The target is a transcriptional regulator.

Target sequence: MSAVDELFVAFRDYLLSRSDPTLQHFIQGFAWSMTERVLAPHDLPVLAYLGALDRPGNGAEGALFERLTNAADMLHWAQTYSITDFGGDFLQRYGWVELFGTRGHFASEEMAGGFLLLGPKVHYPDHHHTAEEIYIPLIDGSLWSKDGQPFLPRWSGEIIHHPSNIRHAMRTEDEPLVALYLWRGGPLAQKSIISGSMQ

Starting minibinder: SFFNTDGFTEEEKKDAKKFAEEGLEKLKAGKSAKEVAEEGLKEAKNRPSVSKKYEEFGGNDENFLIYLNHKFTILKRKYLRKKKRS

Computed backbone of the complex, before any changes:
């Protein structure tokens, strides 16, 4: 099995092992058998921050993070935004990879899943999209805001649920953000909409 | 560093570093991260770096306590990992 295949198996097994009712309901009925797509690797400057991390932990989140790190140079990392959206510093410290979905390494029309990376000292402003979303941080201490509420830190393994079209934002301090994401119940390739209140 | 100090004065940056060092010494002395965070919250009105950070959390005691507890929990884990390796 390739490192990409091993990452997919680890991603699936991680989610299926969780008992959280919100996550269980979100992934209910999803078919995990998918055709693999041939994608050329594509790197981004943000990947430098994966190599700089100390060991994130010994638990299941740490194990998934190690699989991500092992596969990272074979993945097709991408960006949604351009320099006119949030500037060049953001593009140096931001990226995502779709593991499965309409564009990812494995084909699905029902759900997209992958990873978001933010480097240190990043503010990802309020945005929204039609698809419902689950985030699960793989490292501690990233800051999250939902529905205009104050930013609060989250632990690795916490389930963060974003209902359809709810505005949400993320912020990092000296540690990067590494999180898995899931999209379901809306267009899986929608460009996120920058929310009208950008303060 | 313990806090993101972008936009702090040099004096505030020095105080932020000292605040983190004092917190680590309390953790080494056996206090829990929660106890150290509660002590840190009490300093928010009188200590420039802590006050500035407290304002970033809306001057809300509960939210800032959550933040400090996270920071000291992570700091304690990093200390224990380094001690275990030595």
């Amino acid at each position: 099995m390739s490192a990409v295949d091993e990452l997919f198996v680890a991603f699936r097994d991680y989610l299926l092992s969780r008992s959280d009712p919100t996550l269980q309901h979100f992934i209910q009925g999803f078919a995990w058998s998918m055709t693999e797509r041939v994608l050329a690797p594509h790197d981004l400057p943000v990947l430098a921050y994966l190599g700089a991390l100390d060991r994130p932990g010994n638990g299941a989140e740490g194990a998934l993070f190690e699989r991500l790190t092992n596969a990272a140079d074979m993945l097709h990392w991408a960006q949604t935004y351009s320099i006119t959206d949030f500037g060049g510093d953001f593009l140096q410290r931001y990226g995502w990879v779709e593991l499965f979905g309409t564009r990812g390494h494995f084909a699905s029309e029902e759900m997209a899943g992958g990873f978001l990376l933010l480097g240190p000292k990043v503010h990802y402003p309020d945005h929204h999209h039609t698809a419902e979303e689950i985030y699960i941080p793989l490292i501690d201490g990233s800051l999250w805001s939902k529905d205009g509420q104050p930013f609060l830190p989250r632990w690795s393994g916490e389930i963060i649920h974003h209902p359809s079209n709810i505005r949400h934002a993320m912020r990092t301090e000296d540690e990067p953000l590494v999180a898995l994401y899931l999209w379901r119940g809306g267009p899986l390739a929608q460009k996120s909409i920058i929310s009208g209140s950008m303060q | 560093s313990f806090f993101n100090t972008d936009g702090f004065t040099e004096e505030e940056k020095k105080d932020a570093k000292k605040f983190a060092e004092e917190g680590l010494e309390k953790l080494k002395a056996g206090k829990s991260a929660k106890e150290v965070a509660e002590e840190g919250l009490k300093e928010a009105k009188n200590r420039p770096s802590v006050s500035k950070k407290y304002e970033e959390f809306g001057g809300n005691d509960e939210n800032f306590l959550i933040y400090l507890n996270h920071k000291f929990t992570i700091l304690k884990r990093k200390y224990l990992r380094k001690k275990k390796r030595s």

All structures here are computed, and whether a change strengthened, weakened or maintained binding was decided by prediction, not by measurement.

## Round 1: two loops and helix 4

The first replacements were S1D/N60S/I66E. The binder's Ser1 hydrogen-bonded to target Asp174, its loop residue Asn60 had no lasting contact, and Ile66 in helix 4 rested on target Pro153.

The predicted effect was positive, and this became the best design so far. Asp1 only grazed target Lys121 and Asp174, Ser60 stayed off the interface, and Glu66 still lay against Pro153. With hydrogen bonds lost and none gained, the contacts did not explain the improvement.

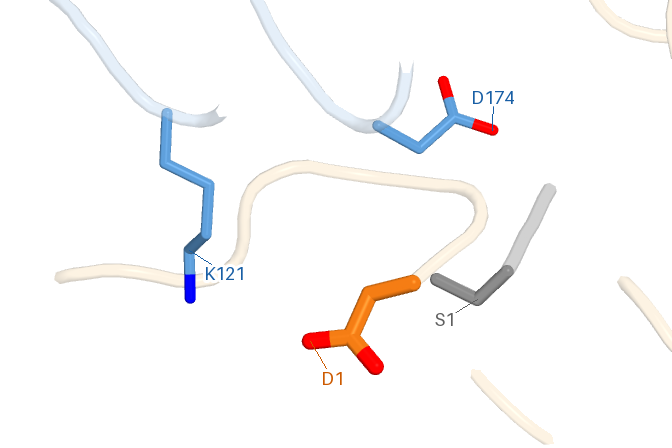
S1D near target Lys121 and Asp174, with the old side chain gray, the new one orange and target residues blue. Dashes in these pictures mark polar contacts in a single prediction; the text follows the consensus of the predictions, so the two can differ.

## Round 2: the N-terminus and helix 4

D1S/E66K/T73E changed the loosely engaged Asp1 and the residues lying on target Pro153 and Trp155, Glu66 and Thr73 respectively.

This variant was a poorer predicted binder. Ser1 recovered its hydrogen bonds to target Asp174, Glu73 stayed on Trp155, and binder Phe57 settled against target Phe151, but Lys66 drew away from Pro153. That looser fit, or a carboxylate against the tryptophan ring, may have outweighed the gains.

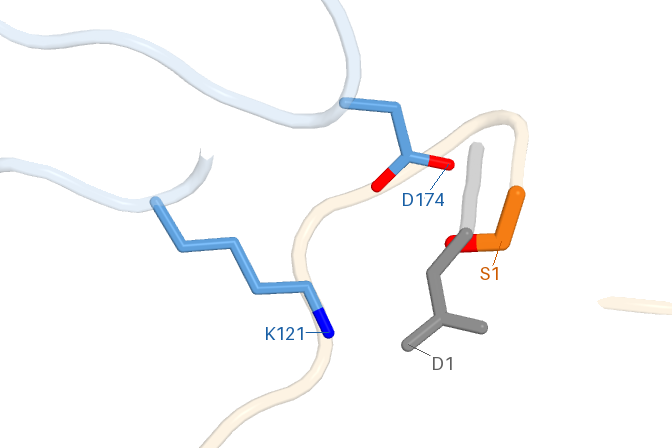
D1S with target Lys121 and Asp174.

## Round 3: along helix 4

N63M/R77K/R85Q replaced Asn63, which sat against target Leu152, and Arg77 and Arg85, which formed salt bridges with target Asp140 and Asp54 respectively.

The set was expected to reduce affinity sharply, and the binder could no longer be placed reliably. Lysine keeps arginine's charge but lacks the flat guanidinium that pairs so well with a carboxylate, and glutamine is neutral, so both bridges may have suffered.

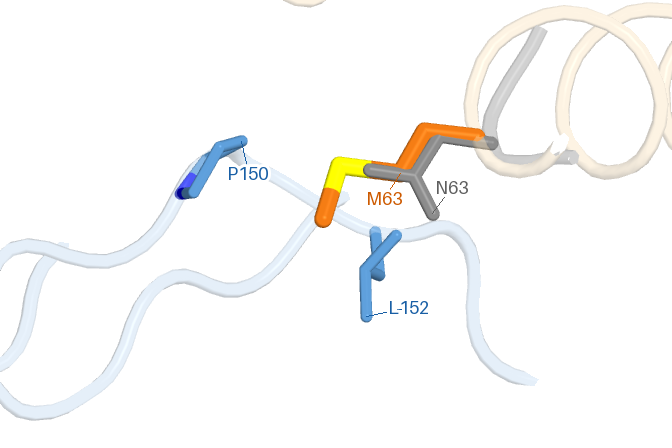
N63M with target Pro150 and Leu152.

## Round 4: the N-terminus and two arginines

Next came D1G/R77F/R81M. Asp1 was peripheral, Arg77 paired with target Asp140, and Arg81, a turn further along helix 4, brushed target Asp54 and Arg55.

The predicted effect was strongly negative, with no trustworthy model of the complex. Hydrophobic side chains facing target aspartates would offer no compensation for the water they displaced, a plausible source of the loss.

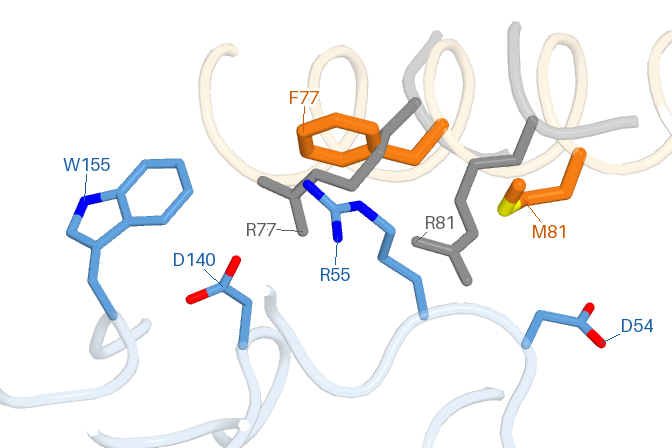
R77F/R81M with target Asp54, Arg55, Asp140 and Trp155.

## Round 5: helices 3 and 4

In F57M/Y67F/R81V, Phe57 of helix 3 had skimmed target Phe151, and Arg81 had skimmed target Asp54 and Arg55. Tyr67 had lain against target Leu143 and Glu173, hydrogen-bonding to the latter.

The result was a poorer predicted binder. Phe67 kept the packing but, lacking a hydroxyl, lost the hydrogen bond, a likely cost. Met57 and Val81 made only glancing contacts, and the salt bridge to target Lys121 passed from binder Asp6 to Asp1.

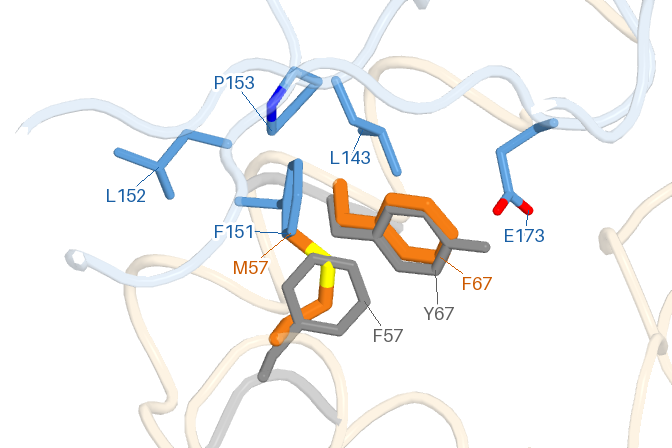
Y67F/F57M with target Leu143, Phe151, Leu152, Pro153 and Glu173.

## Round 6: the N-terminal loop and helix 3

D1H/D6E/K53D altered the marginal Asp1 and two salt-bridging residues: Asp6, paired with target Lys121, and Lys53, paired with target Glu173.

These replacements were expected to reduce affinity greatly. His1 remained marginal, and both Glu6 and Asp53 disengaged, although binder Glu56 found target Arg171. Reversing the charge opposite Glu173 probably hurt, and even the longer acid at position 6 did not hold Lys121 in this setting.

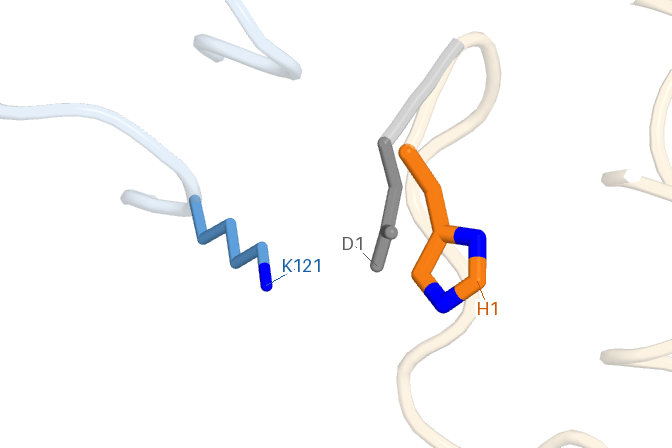
D1H beside target Lys121.

## Round 7: positions 4, 66 and 74

N4K/E66D/I74V involved loop residue Asn4, which leaned on target Glu173, and helix 4 residues Glu66 and Ile74, which covered target Pro153 and Asp140 respectively.

The predicted effect was severely negative, and the binder's position became uncertain. Aspartate and valine are each a carbon shorter and less helix-favoring than the residues they replaced, while Lys4 may have been repelled by target Lys121 and Arg171. The causes could not be separated.

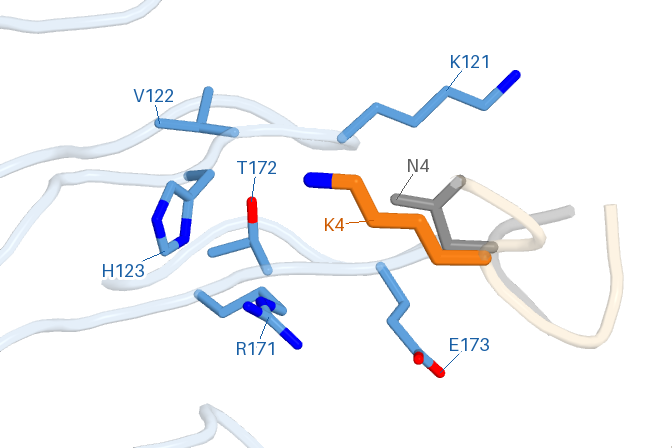
N4K with target Lys121, Val122, His123, Arg171, Thr172 and Glu173.

## Round 8: the N-terminal loop and Arg81

D1V/N4R/R81K exchanged Asn4, against target Glu173, along with Asp1 and Arg81, both at the fringes of the interface.

This was a far poorer predicted binder, again without a dependable docking arrangement. As in round 7, position 4 had become basic, suggesting that the nearby target Lys121 and Arg171 mattered more than any attraction to Glu173, though neither round isolated that replacement.

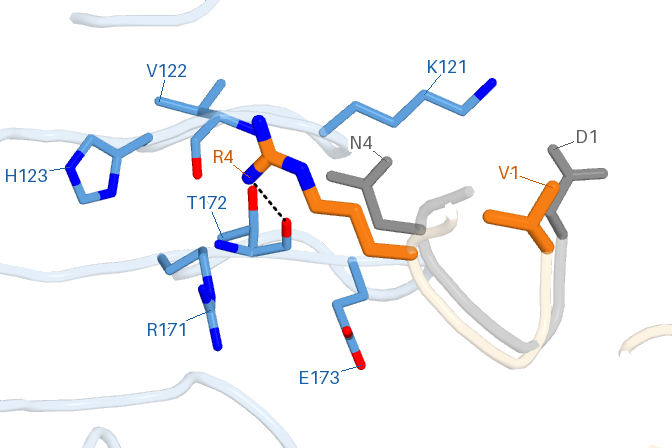
N4R/D1V with target Lys121, Val122, His123, Arg171, Thr172 and Glu173.

## Round 9: Phe57 and Asn63

F57S/N63Y replaced the ring that lightly met target Phe151 and the small amide resting on target Leu152.

The pair was expected to reduce affinity substantially. Ser57 merely approached target Pro150, whereas Tyr63 lay on Pro150 and Leu152 and hydrogen-bonded to target Gln149. Binder Glu66 and His70 gained contacts too, but His70 traded its hydrogen bond to target Trp155 for one to the Arg154 backbone. The bulky tyrosine may have nudged helix 4 out of its preferred seat.

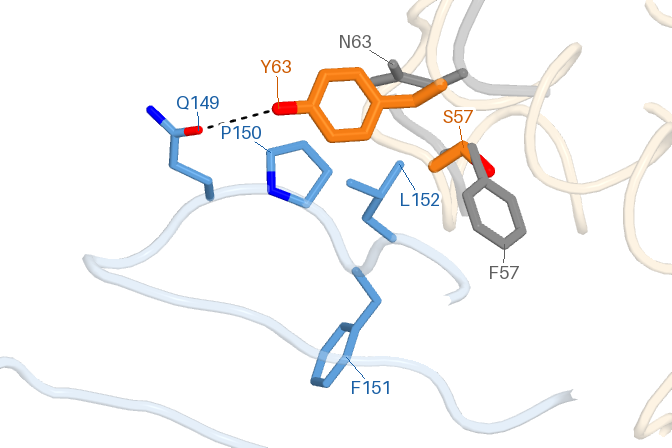
N63Y/F57S with target Gln149, Pro150, Phe151 and Leu152.

## Round 10: positions 57, 74 and 78

F57H/I74V/K78R changed Phe57, at the edge of target Phe151; Ile74, against target Asp140; and Lys78, salt-bridged to target Asp174 and Glu175.

Conservative as these looked, the predicted effect was strongly negative, and no convincing complex emerged. I74V had also featured in round 7, so isoleucine's extra carbon may matter, but the more polar His57 or bulkier Arg78 could equally have contributed.

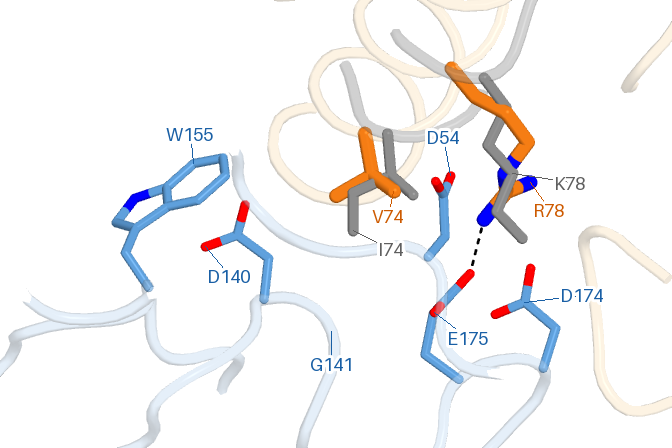
K78R/I74V with target Asp54, Asp140, Gly141, Trp155, Asp174 and Glu175.

## Round 11: Tyr67 and two arginines

Y67D/R77Q/R81M removed the tyrosine spanning target Leu143 and Glu173, the arginine paired with target Asp140, and the arginine near target Asp54 and Arg55.

The variant was a much poorer predicted binder, with an unresolved binding mode. Asp67 would put a negative charge beside Glu173 and leave Leu143 uncovered, while neutral Gln77 could not form a salt bridge.

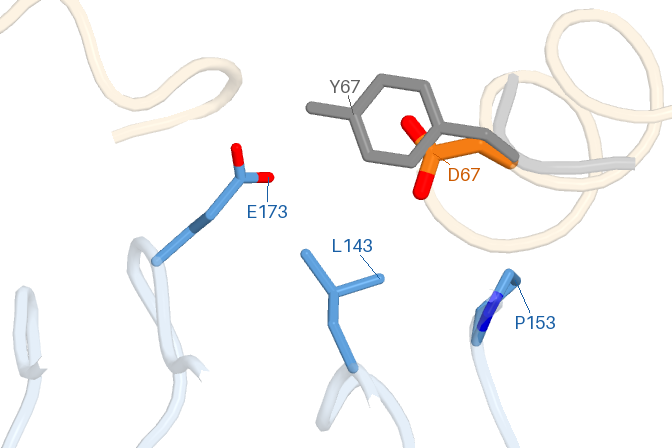
Y67D, with the variant laid onto the earlier design's pose, beside target Leu143, Pro153 and Glu173.

## Round 12: helices 1 and 3

A29K/S51A concerned Ala29 in helix 1 and Ser51 in helix 3, neither in regular contact with the target.

The predicted effect was essentially neutral, and the round 1 design remained the best so far. Both new residues also stayed clear of the target, presumably why they were tolerated.

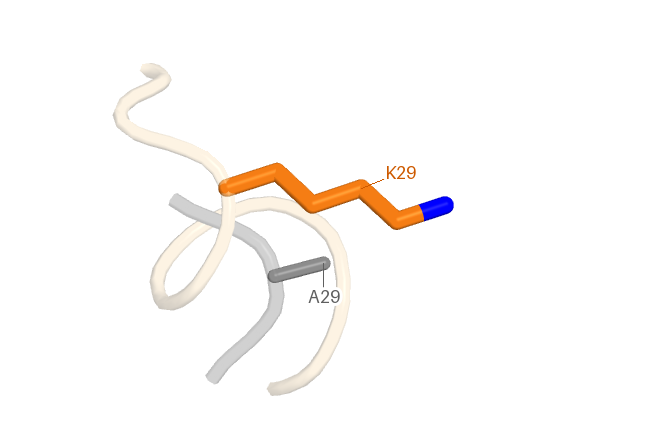
A29K, with no target residue near enough to be drawn.

## Round 13: Phe3 and Lys53

F3N/K53Y replaced loop residue Phe3, which had no persistent target contact, and Lys53, the partner of target Glu173.

The combination was expected to reduce affinity. Asn3 brushed target Lys121, Val122 and Arg171, while Tyr53 left the interface and binder Asp6 lost Lys121. Binder Glu56 paired with Arg171 and Phe57 closed on target Phe151, but, as in round 6, the gains apparently could not offset the broken salt bridges.

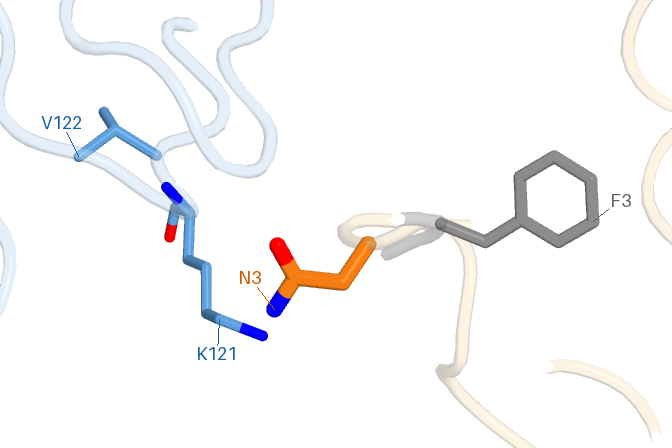
F3N, with the old binder laid onto the new pose, beside target Lys121 and Val122.

## Round 14: Asp6 and Arg77

D6N/R77W took the charges from Asp6 and Arg77, which bridged to target Lys121 and Asp140 respectively.

The predicted effect was heavily negative, leaving the binder without a credible placement. Neither new residue could form an ion pair. Lysine, phenylalanine, glutamine and tryptophan at position 77 had now all accompanied large losses, implicating the arginine, although it was never replaced alone.

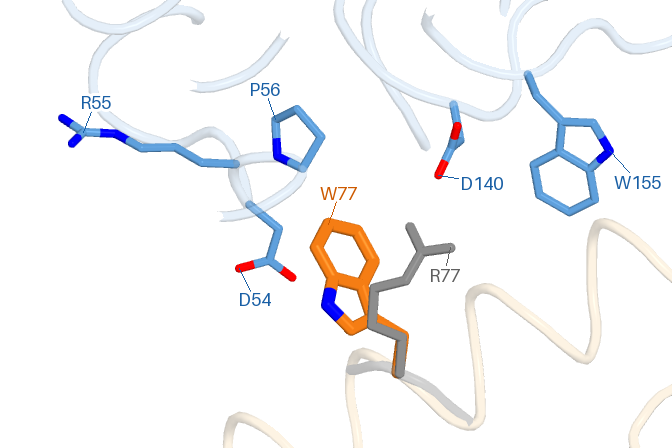
R77W, with the variant laid onto the earlier design's pose, beside target Asp54, Arg55, Pro56, Asp140 and Trp155.

## Round 15: Asn4 and Asn69

N4D/N69Y changed Asn4, which lay against target Glu173, and Asn69, a helix 4 residue that did not consistently reach the target.

This was a better predicted binder and became the best design so far. Tyr69 added an aromatic contact with target Trp155, a plausible source of the gain. Asp4 stayed against Glu173 despite their shared charge, perhaps compensated by the basic target residues nearby. Binder Glu56 also bridged to target Arg171, though Lys53 now sat near that positive charge.

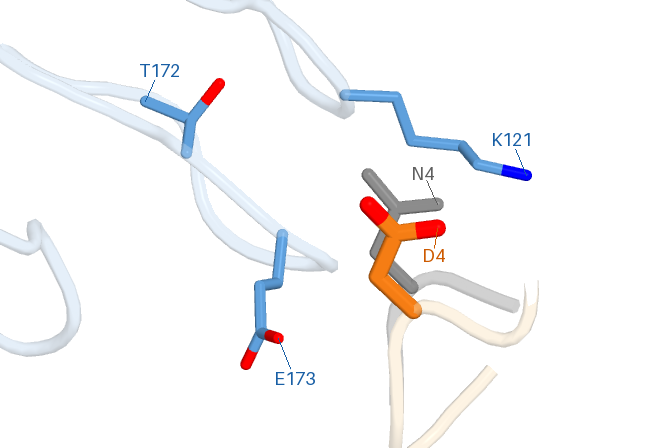
N4D with target Lys121, Thr172 and Glu173.

## Round 16: Asp4 and Tyr67

D4E/Y67L altered two neighbors of target Glu173: Asp4, pressed against it, and Tyr67, which hydrogen-bonded to it and covered target Leu143.

The replacements were expected to reduce affinity considerably. Glu4 reached target Lys121 but remained near Glu173. Leu67 lost the hydrogen bond and only grazed Leu143 and target Pro153, with binder Phe57 now meeting Leu143. Together with rounds 5 and 11, this suggested that position 67 needed both ring and hydroxyl.

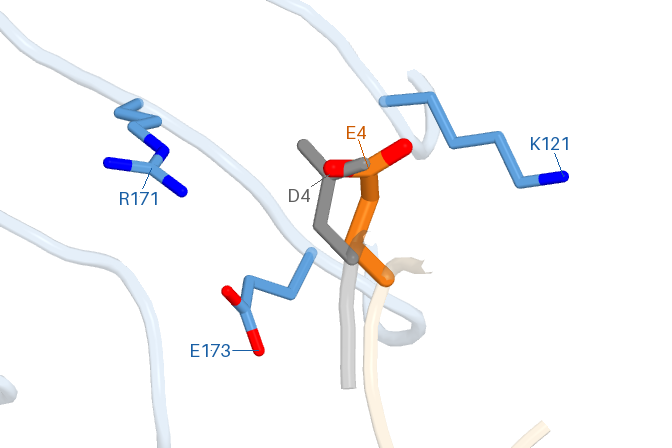
D4E with target Lys121, Arg171 and Glu173.

## Round 17: positions 8, 57 and 75

F8Y/F57V/L75M replaced Phe57, lightly touching target Phe151, and two residues off the interface, Phe8 in a loop and Leu75 in helix 4.

The predicted effect was negative. Tyr8 and Met75 stayed away from the target, and Val57 skimmed target Pro150, Phe151 and Leu152. Binder Tyr67 gained target Pro153, but Glu56 lost target Arg171, and Arg81 lost a hydrogen bond to the target Arg55 backbone. Altered packing within the binder may have shifted these outlying contacts.

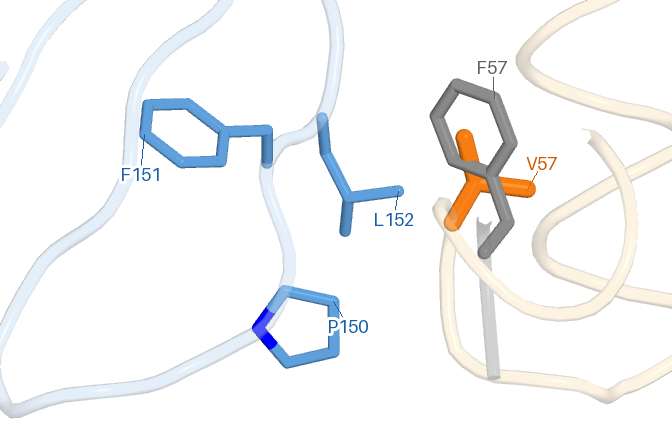
F57V with target Pro150, Phe151 and Leu152.

## What the target wants

The best design overall came from round 15. It carried S1D/N4D/N60S/I66E/N69Y and was a far better predicted binder than the start, with a confidently modelled interface.

Final sequence: DFFDTDGFTEEEKKDAKKFAEEGLEKLKAGKSAKEVAEEGLKEAKNRPSVSKKYEEFGGSDENFLEYLYHKFTILKRKYLRKKKRS

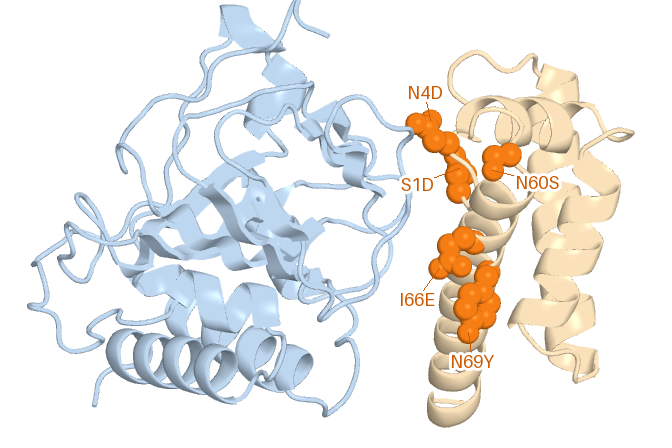
The whole final complex, target pale blue and binder pale orange, with side chains that differ from the start as orange spheres.

Most replacements came in groups, so preferences at single positions remain inferences. The predictions favor a binder whose helix 4 lies along the target loop from Leu152 to Trp155. Binder Asn63 meets Leu152, His70 spans Pro153 to Trp155 and hydrogen-bonds to the tryptophan, and Tyr69 and Thr73 also cover that ring. Position 67 appears to need tyrosine for target Leu143 and Glu173, and position 74 isoleucine against target Asp140 and Glu175.

Around this core, the predictions favor basic side chains facing the target's acids: Arg77 for Asp140, Lys53 for Glu173, Lys71 for Glu173 and Asp174, and Lys78 for Asp174 and Glu175. Binder Arg81 adds a hydrogen bond to the target Arg55 backbone. Acids suit the target's basic patch, with binder Asp6 on Lys121, Glu56 on Arg171 and Asp4 nearby.

The predictions argue against neutralizing or reversing these charge pairs, a basic residue at position 4, a larger one at 63, a shorter one at 74, and giving up Phe57 or Tyr67. Even swaps that keep the charge deserve caution, and added contacts are not expected to help if established ones are displaced.